Designing a minibinder against a YbjN domain protein

The target is a YbjN domain-containing protein from Fusobacteriales, or possibly one domain of it. The binding site lies across beta strands and nearby loops, with a hydrophobic patch bordered by polar and charged side chains.

Target sequence: MVKIRKVEEKNLEEVLLENGYLVEKKEGIYFVKFKEFDAKAVMLEEGETLFVQVDLVGVDDLHNDVALYKKLLDLNTEILPVSIAIDSTDKGNQRLVINESLEIENLDENELLKVFDTIDMSFGKIFNLLKEYKK

The starting binder, with 85 residues: QSSSAARLVKRAVFQVAVVASNNKGSSKEVVISALRNIAEIVKSSGDNSDSALEAIESAVRRLISFGESVDEDELLSILDKLVRQ

The two are predicted to dock like this:
């Protein structure tokens, strides 16, 4: 079991900035720019959960072959702790996203950074796979 | 009204922020779609009061901050239609 440092000693913005991620907070939502890619992660603190997502592409903009989704599911085993998922919050605009959620109460710096570092390392591979199936 | 409806509205706003962050040219359509989605969430909760309108207006203010090309007059027109049923 990993002992968790107190969140009140550093906030999310300080941890990310110290590690090279540019952070903007706007209307209670965090926007985090990656180091190597012109893409942003978006975070929402809701209760005791921190939601993290990166938008990839609209589901309707892809050739939705079974082969694509098998490759995405297989890839999910290689990009832990994050996963590629379909976000159906808006039924009229389903999105493929990179997705993770974290428990705030016991969140440590390494756990938070692993999410962003993994996305930063994996984004190119994910994007190139999706590009193969783009309409 | 309900914690379930409030959670769904917050999620819809979050989804707009997620999409708009990486899709500069489509933020208006995303905001409008989300506004309609939020209105349906509130209607499904059974709350057609002025209180429900205020919740939608609060969500609209947050949504406008994410998209600079959003036509405020169009959003206000949509709100007006939702109020009238």
């Amino acid at each position: 079991m990993v002992k968790i440092r107190k969140v009140e000693e550093k906030n999310l913005e300080e941890v990310l900035l110290e590690n090279g991620y540019l952070v903007e907070k706007k209307e209670g939502i965090y926007f985090v720019k990656f180091k190597e890619f012109d893409a942003k992660a978006v975070m929402l603190e809701e209760g005791e959960t921190l939601f993290v997502q990166v938008d990839l592409v609209g589901v309707d903009d892809l050739h939705n072959d079974v082969a694509l989704y098998k490759k995405l599911l297989d890839l999910n085993t290689e990009i832990l702790p994050v996963s590629i998922a379909i976000d159906s919050t808006d039924k009229g605009n389903q999105r493929l996203v990179i997705n993770e959620s974290l428990e705030i109460e016991n969140l440590d710096e390494n756990e938070l950074l692993k999410v962003f570092d993994t996305i930063d390392m994996s984004f190119g591979k994910i994007f190139n796979l999706l590009k193969e199936y783009k309409k | 009204q309900s914690s379930s409806a409030a959670r769904l509205v917050k999620r819809a706003v979050f989804q707009v922020a997620v999409v708009a962050s990486n899709n500069k040219g489509s933020s208006k359509e995303v905001v409008i779609s989300a506004l309609r989605n939020i209105a349906e969430i509130v209607k499904s909760s059974g709350d057609n009061s002025d209180s429900a309108l205020e919740a939608i207006e609060s969500a609209v203010r947050r949504l406008i901050s994410f998209g600079e090309s959003v036509d405020e007059d169009e959003l206000l027109s949509i709100l007006d239609k939702l109020v009238r049923q």

All structures and binding effects here are model predictions, not experimental findings.

The binder's first helix crosses the strands, meeting target residues that include I29, F31, V42, L44 and D55. Helix 2 reaches the target's T89 and D90, while helix 3 lies by its K26 and E27. Substitutions are always in the binder, and each mutant is built on the current lead, initially the starting design.

Is R7H/F14T/A17Y/V18Y an upgrade for binding? In helix 1, R7 grazes target E46, F14 covers the patch around V42 and F51, A17 meets I29 and F31, and V18 touches V42, Q53 and D55. No, it's a large predicted downgrade. No reliable bound arrangement emerges. Losing the phenyl ring or crowding in two tyrosines could each be responsible.

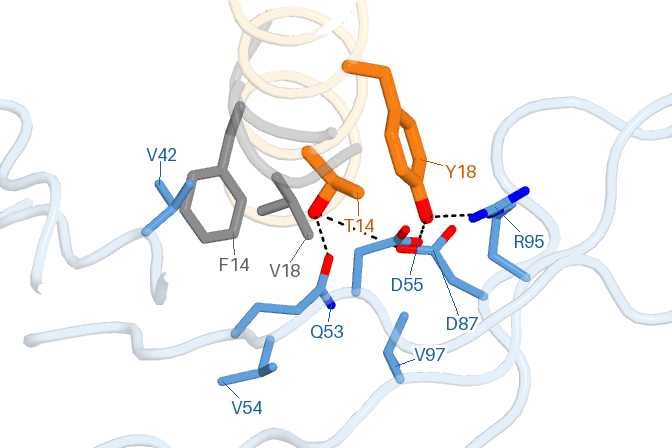
F14T and V18Y near target V42, Q53 and D55, with old side chains gray, new ones orange and target residues blue. In every panel, a dashed line is a polar contact in that particular model; the discussion ignores those that don't recur across predictions.

Does R62S/S65T make the binder less sticky? In helix 3, R62 hydrogen bonds to the backbone of target E27, and the backbone of S65 bonds to target K26. No, it is predicted to become stickier, and this is now the current lead. S62 only brushes E27, T65 rests against it, and binder R7 settles onto target E46. Threonine's extra methyl may improve the fit, though the two substitutions can't be credited separately.

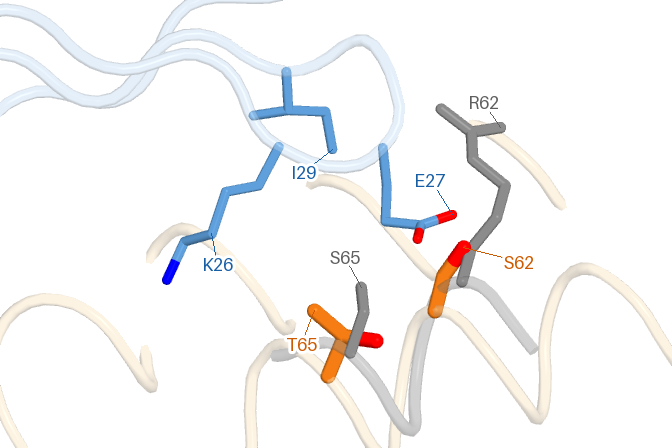
R62S and S65T beside target K26, E27 and I29.

Would V18W be a gain or a loss? The valine sits against target V42, Q53 and D55. A large predicted loss. The binder no longer finds a convincing position on the target, which suggests there is too little room between helix and strands for tryptophan.

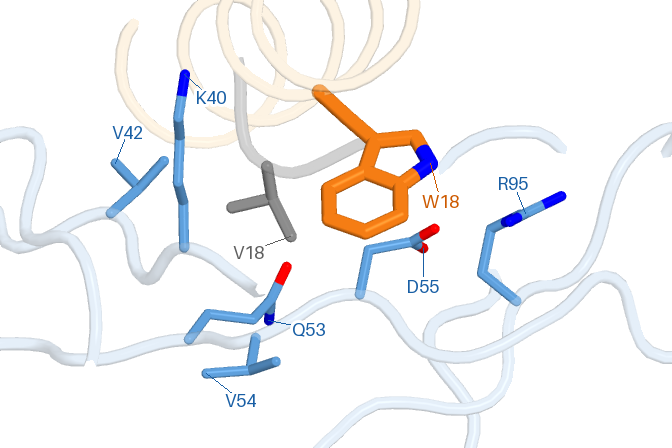
V18W among target V42, Q53 and D55.

Would V19A, trimming a helix 1 contact with target R95, be expected to raise or lower binding? Neither; binding likely stays about the same, and valine remains. Alanine just skims target D55 and R95. Binder Q15 gains a hydrogen bond to the target's N93 backbone while binder N23 loses one to D55, perhaps an even trade.

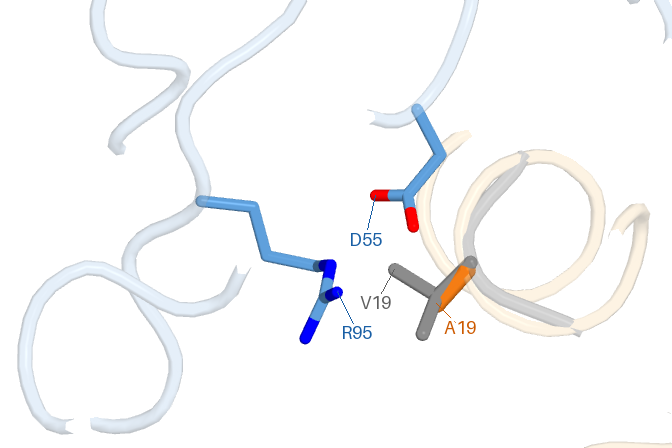
V19A beside target D55 and R95.

Does R7N/N37S improve on the current lead? R7 forms a salt bridge with target E46, and N37 in helix 2 bonds to the target's T89 backbone and touches D90. No, it's a predicted downgrade. N7 has no lasting partner, and S37 bonds to D90 instead. Losing the salt bridge, the backbone bond or both may explain the cost.

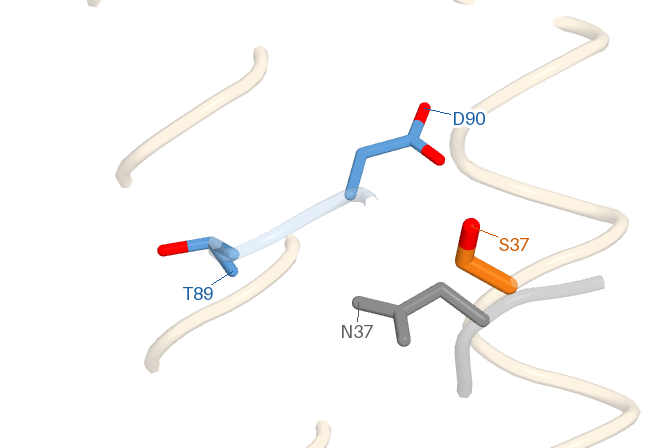
N37S near target T89 and D90.

With R7H alone replacing the arginine that pairs with target E46, does the binder become less sticky? No, it is modelled as about equally sticky, and arginine stays. Histidine hydrogen bonds to E46, so a polar contact seems able to stand in for the salt bridge.

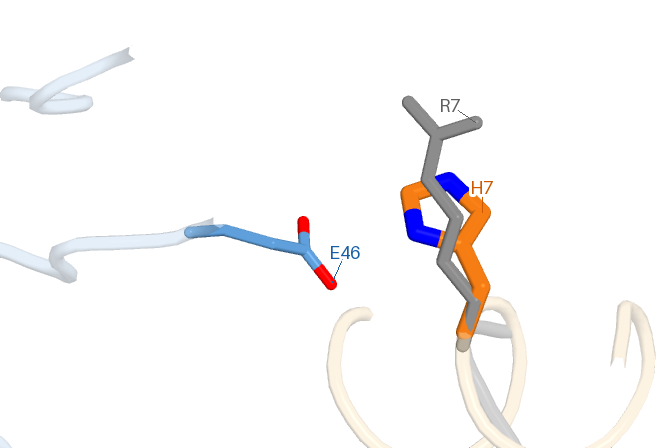
R7H beside target E46.

Would K10H/V18T/V19L/N37V be a gain or a loss? K10 leans on target L44, V18 on V42, Q53 and D55, and V19 on R95, while N37 bonds to the T89 backbone. A heavy computed loss. There is no trustworthy complex to inspect. Valine's side chain cannot make asparagine's hydrogen bond, but any of the four substitutions could contribute.

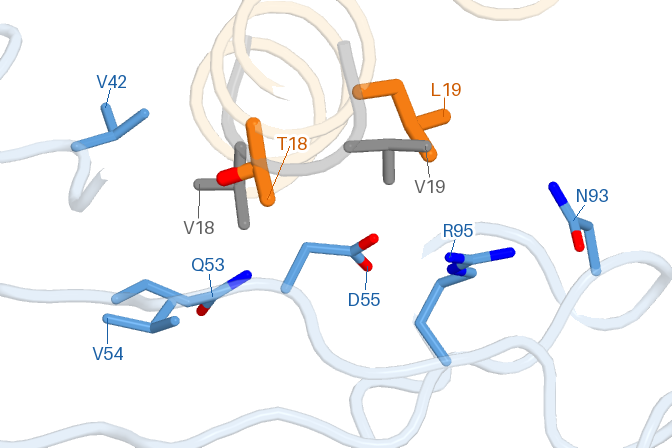
V18T and V19L near target V42, D55 and R95.

Should F14Y/F66H raise or lower binding? F14 lies on target V42, M43, L44, F51 and Q53, and F66 in helix 3 covers target E27, I29 and F31. Lower it sharply, according to the prediction, which leaves the binder's placement uncertain. Both substitutions bring polar groups to largely hydrophobic surfaces, where shedding water may be costly.

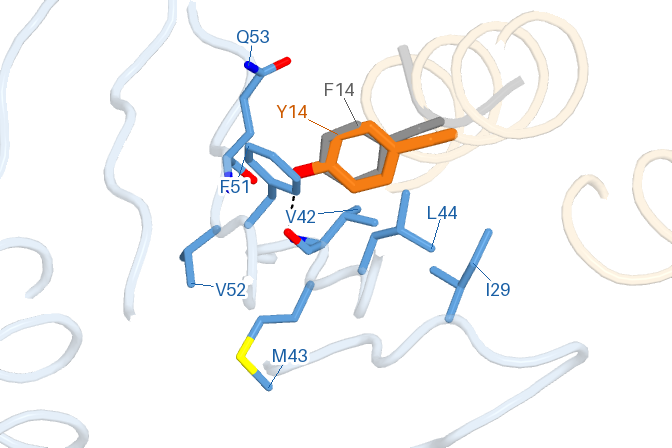
F14Y over target V42, L44 and F51.

Is K10R/S21N an upgrade? These helix 1 residues touch target L44 and F31, respectively. No, it's a steep predicted downgrade, with no dependable docking. The contacts don't explain such a large effect from modest changes, although asparagine might fit poorly beside F31.

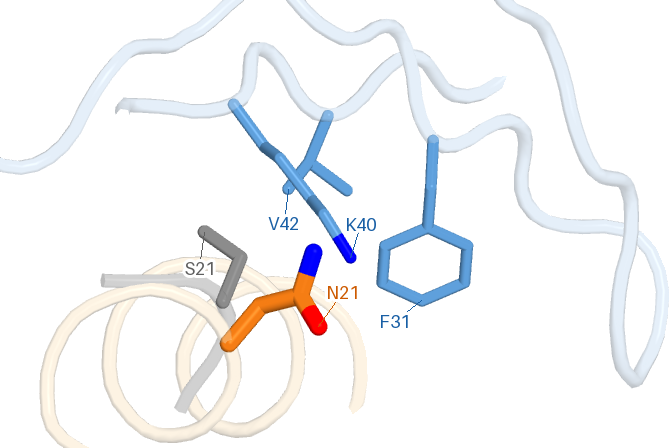
S21N beside target F31, K40 and V42.

Does S62Q, lengthening a serine that hardly reaches target E27, make the binder less sticky? No, predicted stickiness is about equal, so serine stays. Glutamine lies against E27 and bonds to its backbone, and binder R11 gains a salt bridge with target E46. Binder F66 loses its E27 contact, possibly offsetting those additions.

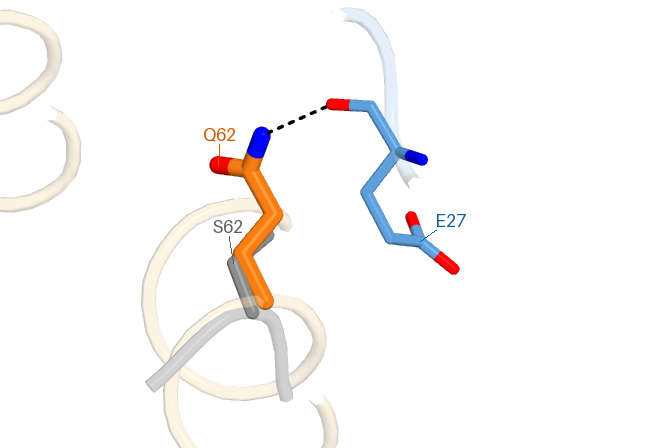
S62Q beside target E27.

Would V18G be a gain or a loss? It removes the side chain resting on target V42, Q53 and D55. A predicted gain, and this mutant becomes the current lead. Glycine itself only grazes V42 and D55, but binder F14 now reaches target I29. Binder Q15 exchanges its contact with target T89 for one with R95 and a hydrogen bond to the N93 backbone. Glycine usually destabilizes helices, yet here its small size may let the helix sit closer, consistent with the tryptophan result.

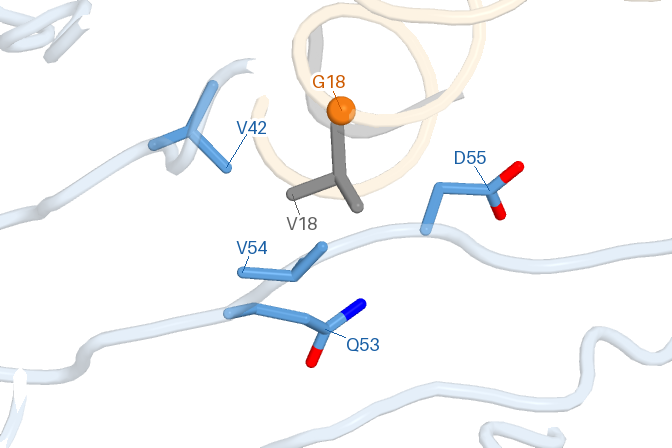
V18G facing target V42, Q53 and D55.

Would R7M/S33K/R61Y/T65Y be expected to raise or lower binding? R7 touches target E46, S33 in helix 2 bonds to target D90, and in helix 3 R61 skims target E27 while T65 rests on it. Lower it, most likely by a lot. Methionine scarcely meets E46, lysine lies against target N93, and neither tyrosine holds a contact. The D90 bond disappears, along with bonds to the target's T89 and N93 backbones and binder F14's contact with I29. A loosened grip on that target loop may be part of the cause.

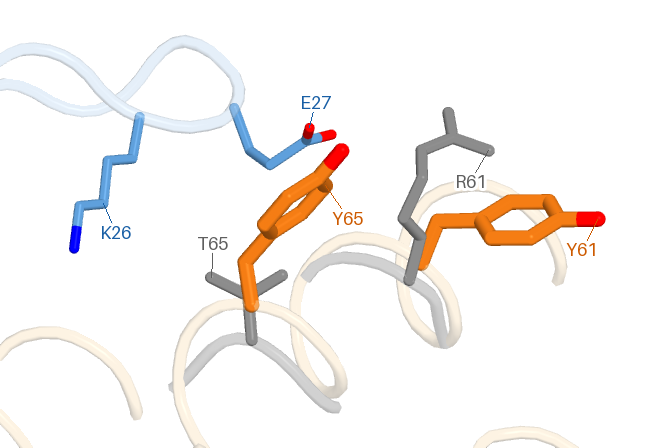
R61Y and T65Y near target K26 and E27.

Is F14I/A17I an upgrade over the current lead? F14 spans the target's hydrophobic patch, and A17 tucks against target I29 and F31. No, it's a major computed downgrade, and no clear binding mode remains. Isoleucine is hydrophobic too, so shape is the likelier problem: it may replace a flat ring poorly, or overfill alanine's space.

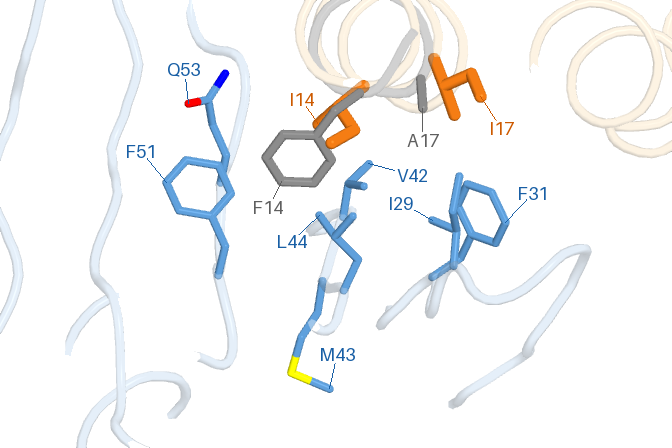
F14I and A17I over target I29, F31, V42 and F51.

Does Q15H/V19A/S21A/A34G leave the binder less sticky? Q15 contacts target D87, R95 and the N93 backbone, V19 meets D55 and R95, S21 meets F31 and K40, and A34 in helix 2 brushes D90. No, it is predicted to be stickier, and all four substitutions join the current lead. H15 keeps glutamine's partners, adding a hydrogen bond to D87 and contact with target T89. A19 touches more lightly, A21 and G34 keep the same neighbours, and binder K24 comes near the like-charged target K40. Histidine's ring, able both to pack and to hydrogen bond, is a plausible contributor, but its effect isn't isolated.

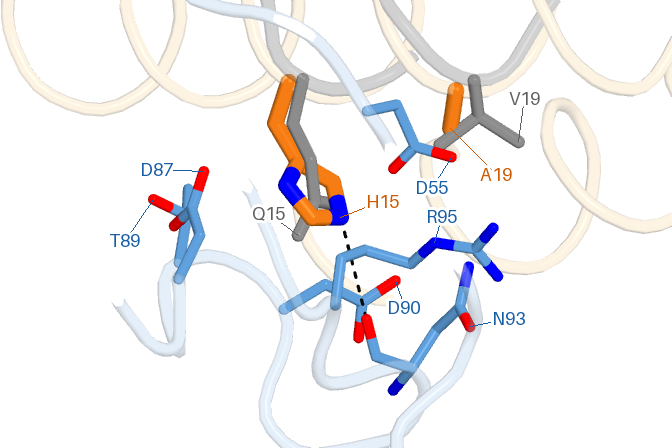
Q15H and V19A near target D55, D87, T89 and R95.

Would A5V/E40R be a gain or a loss? Neither A5 in helix 1 nor E40 in helix 2 consistently touches the target. Neither one, by prediction, so the pair is not kept. The new side chains also stay out of contact, probably why even a charge reversal matters little.

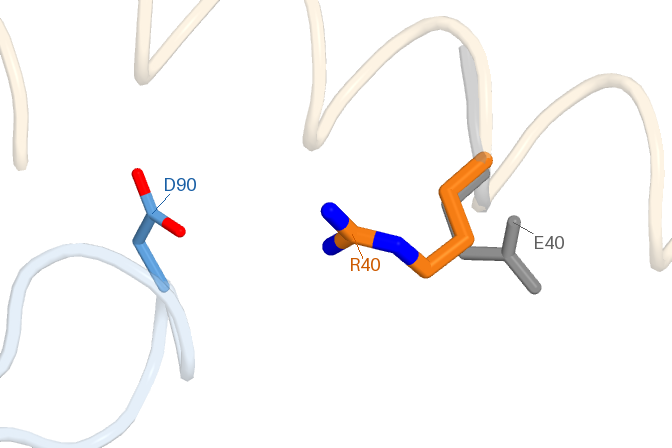
E40R with target D90.

Should S3E, at a loop position with no regular target partner, raise or lower binding? Neither; predicted binding hardly moves, and serine stays. Glutamate finds no partner either. Binder H15 loses its bond to the target's N93 backbone, apparently at little cost.

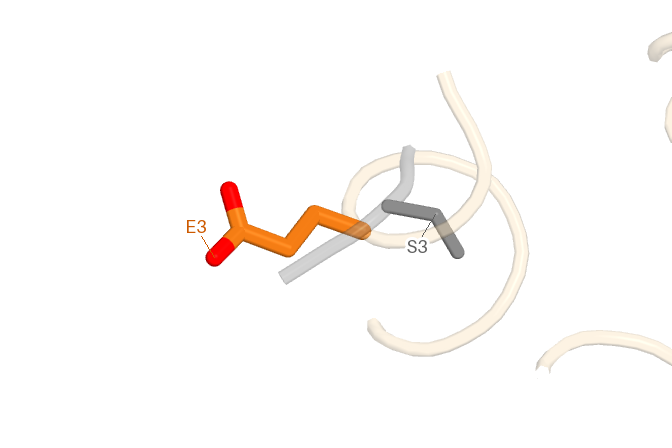
S3E, with no target residue close enough to draw.

Is S62H an upgrade, with the serine now resting against target E27? No, it's a predicted downgrade. Histidine touches E27 and bonds to its backbone, but binder R11 and F14 lose contact with target F51 and I29, respectively, and H15 loses its N93 bond. The rigid ring may shift helix 1 in a way that flexible glutamine does not.

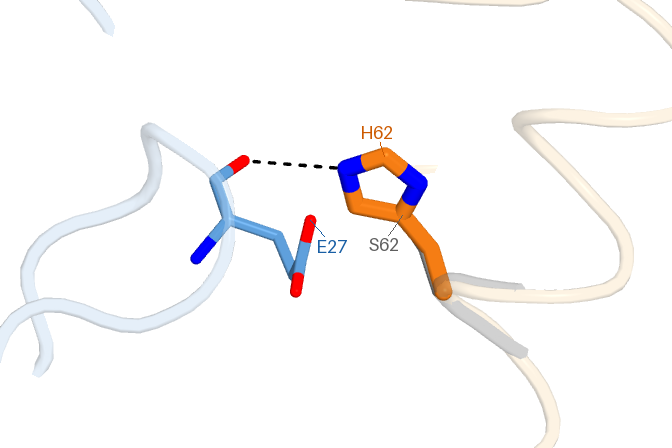
S62H beside target E27.

Does F14L/H15T/A21F/N37E make the binder less sticky? F14 covers the hydrophobic patch, H15 bonds to target D87 and N93, A21 meets target F31 and K40, and N37 bonds to the target's T89 backbone. Yes, far less sticky in the prediction. Leucine misses target I29, while threonine bonds to target Q53 and D87 but gives up N93 and R95. F21 spreads across more of the target as binder A17 loses F31. E37 drops the backbone bond and puts negative charge beside target D90. Repulsion and disturbed packing may both contribute.

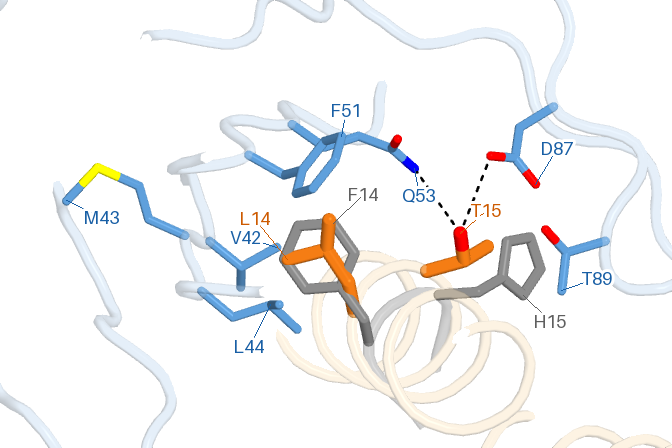
F14L and H15T near target V42, F51, Q53 and D87.

The best design overall carries Q15H/V18G/V19A/S21A/A34G/R62S/S65T. It is predicted to bind far better than the start, with a confidently modelled interface.

Its sequence: QSSSAARLVKRAVFHVAGAAANNKGSSKEVVISGLRNIAEIVKSSGDNSDSALEAIESAVRSLITFGESVDEDELLSILDKLVRQ

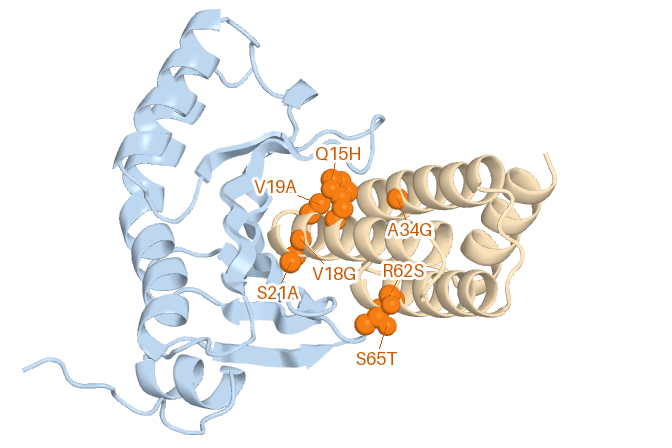
The final complex, with the target pale blue, the binder pale orange and side chains that differ from the start as orange spheres.

The predictions favor a binder whose first helix fits closely across the target's strands. That means phenylalanine at binder position 14 on the hydrophobic patch, glycine at 18, and small residues at 17 and 21 beside target F31, with binder F66 also covering I29 and F31. Around this core, they favor polar partners: binder H15 for target D87, N22 and N23 around target D55, S33 and N37 for the target's D90 and T89, and R11 with arginine or histidine at 7 for target E46. Serine or glutamine at 62, alongside threonine at 65, suits the edge by target E27.

The clearest things to avoid are tryptophan at 18 and histidine at 62, each predicted to weaken binding on its own. Replacing F14, enlarging 17 or 21, or placing an acid near target D90 also looks unfavorable, though that evidence comes only from combined substitutions.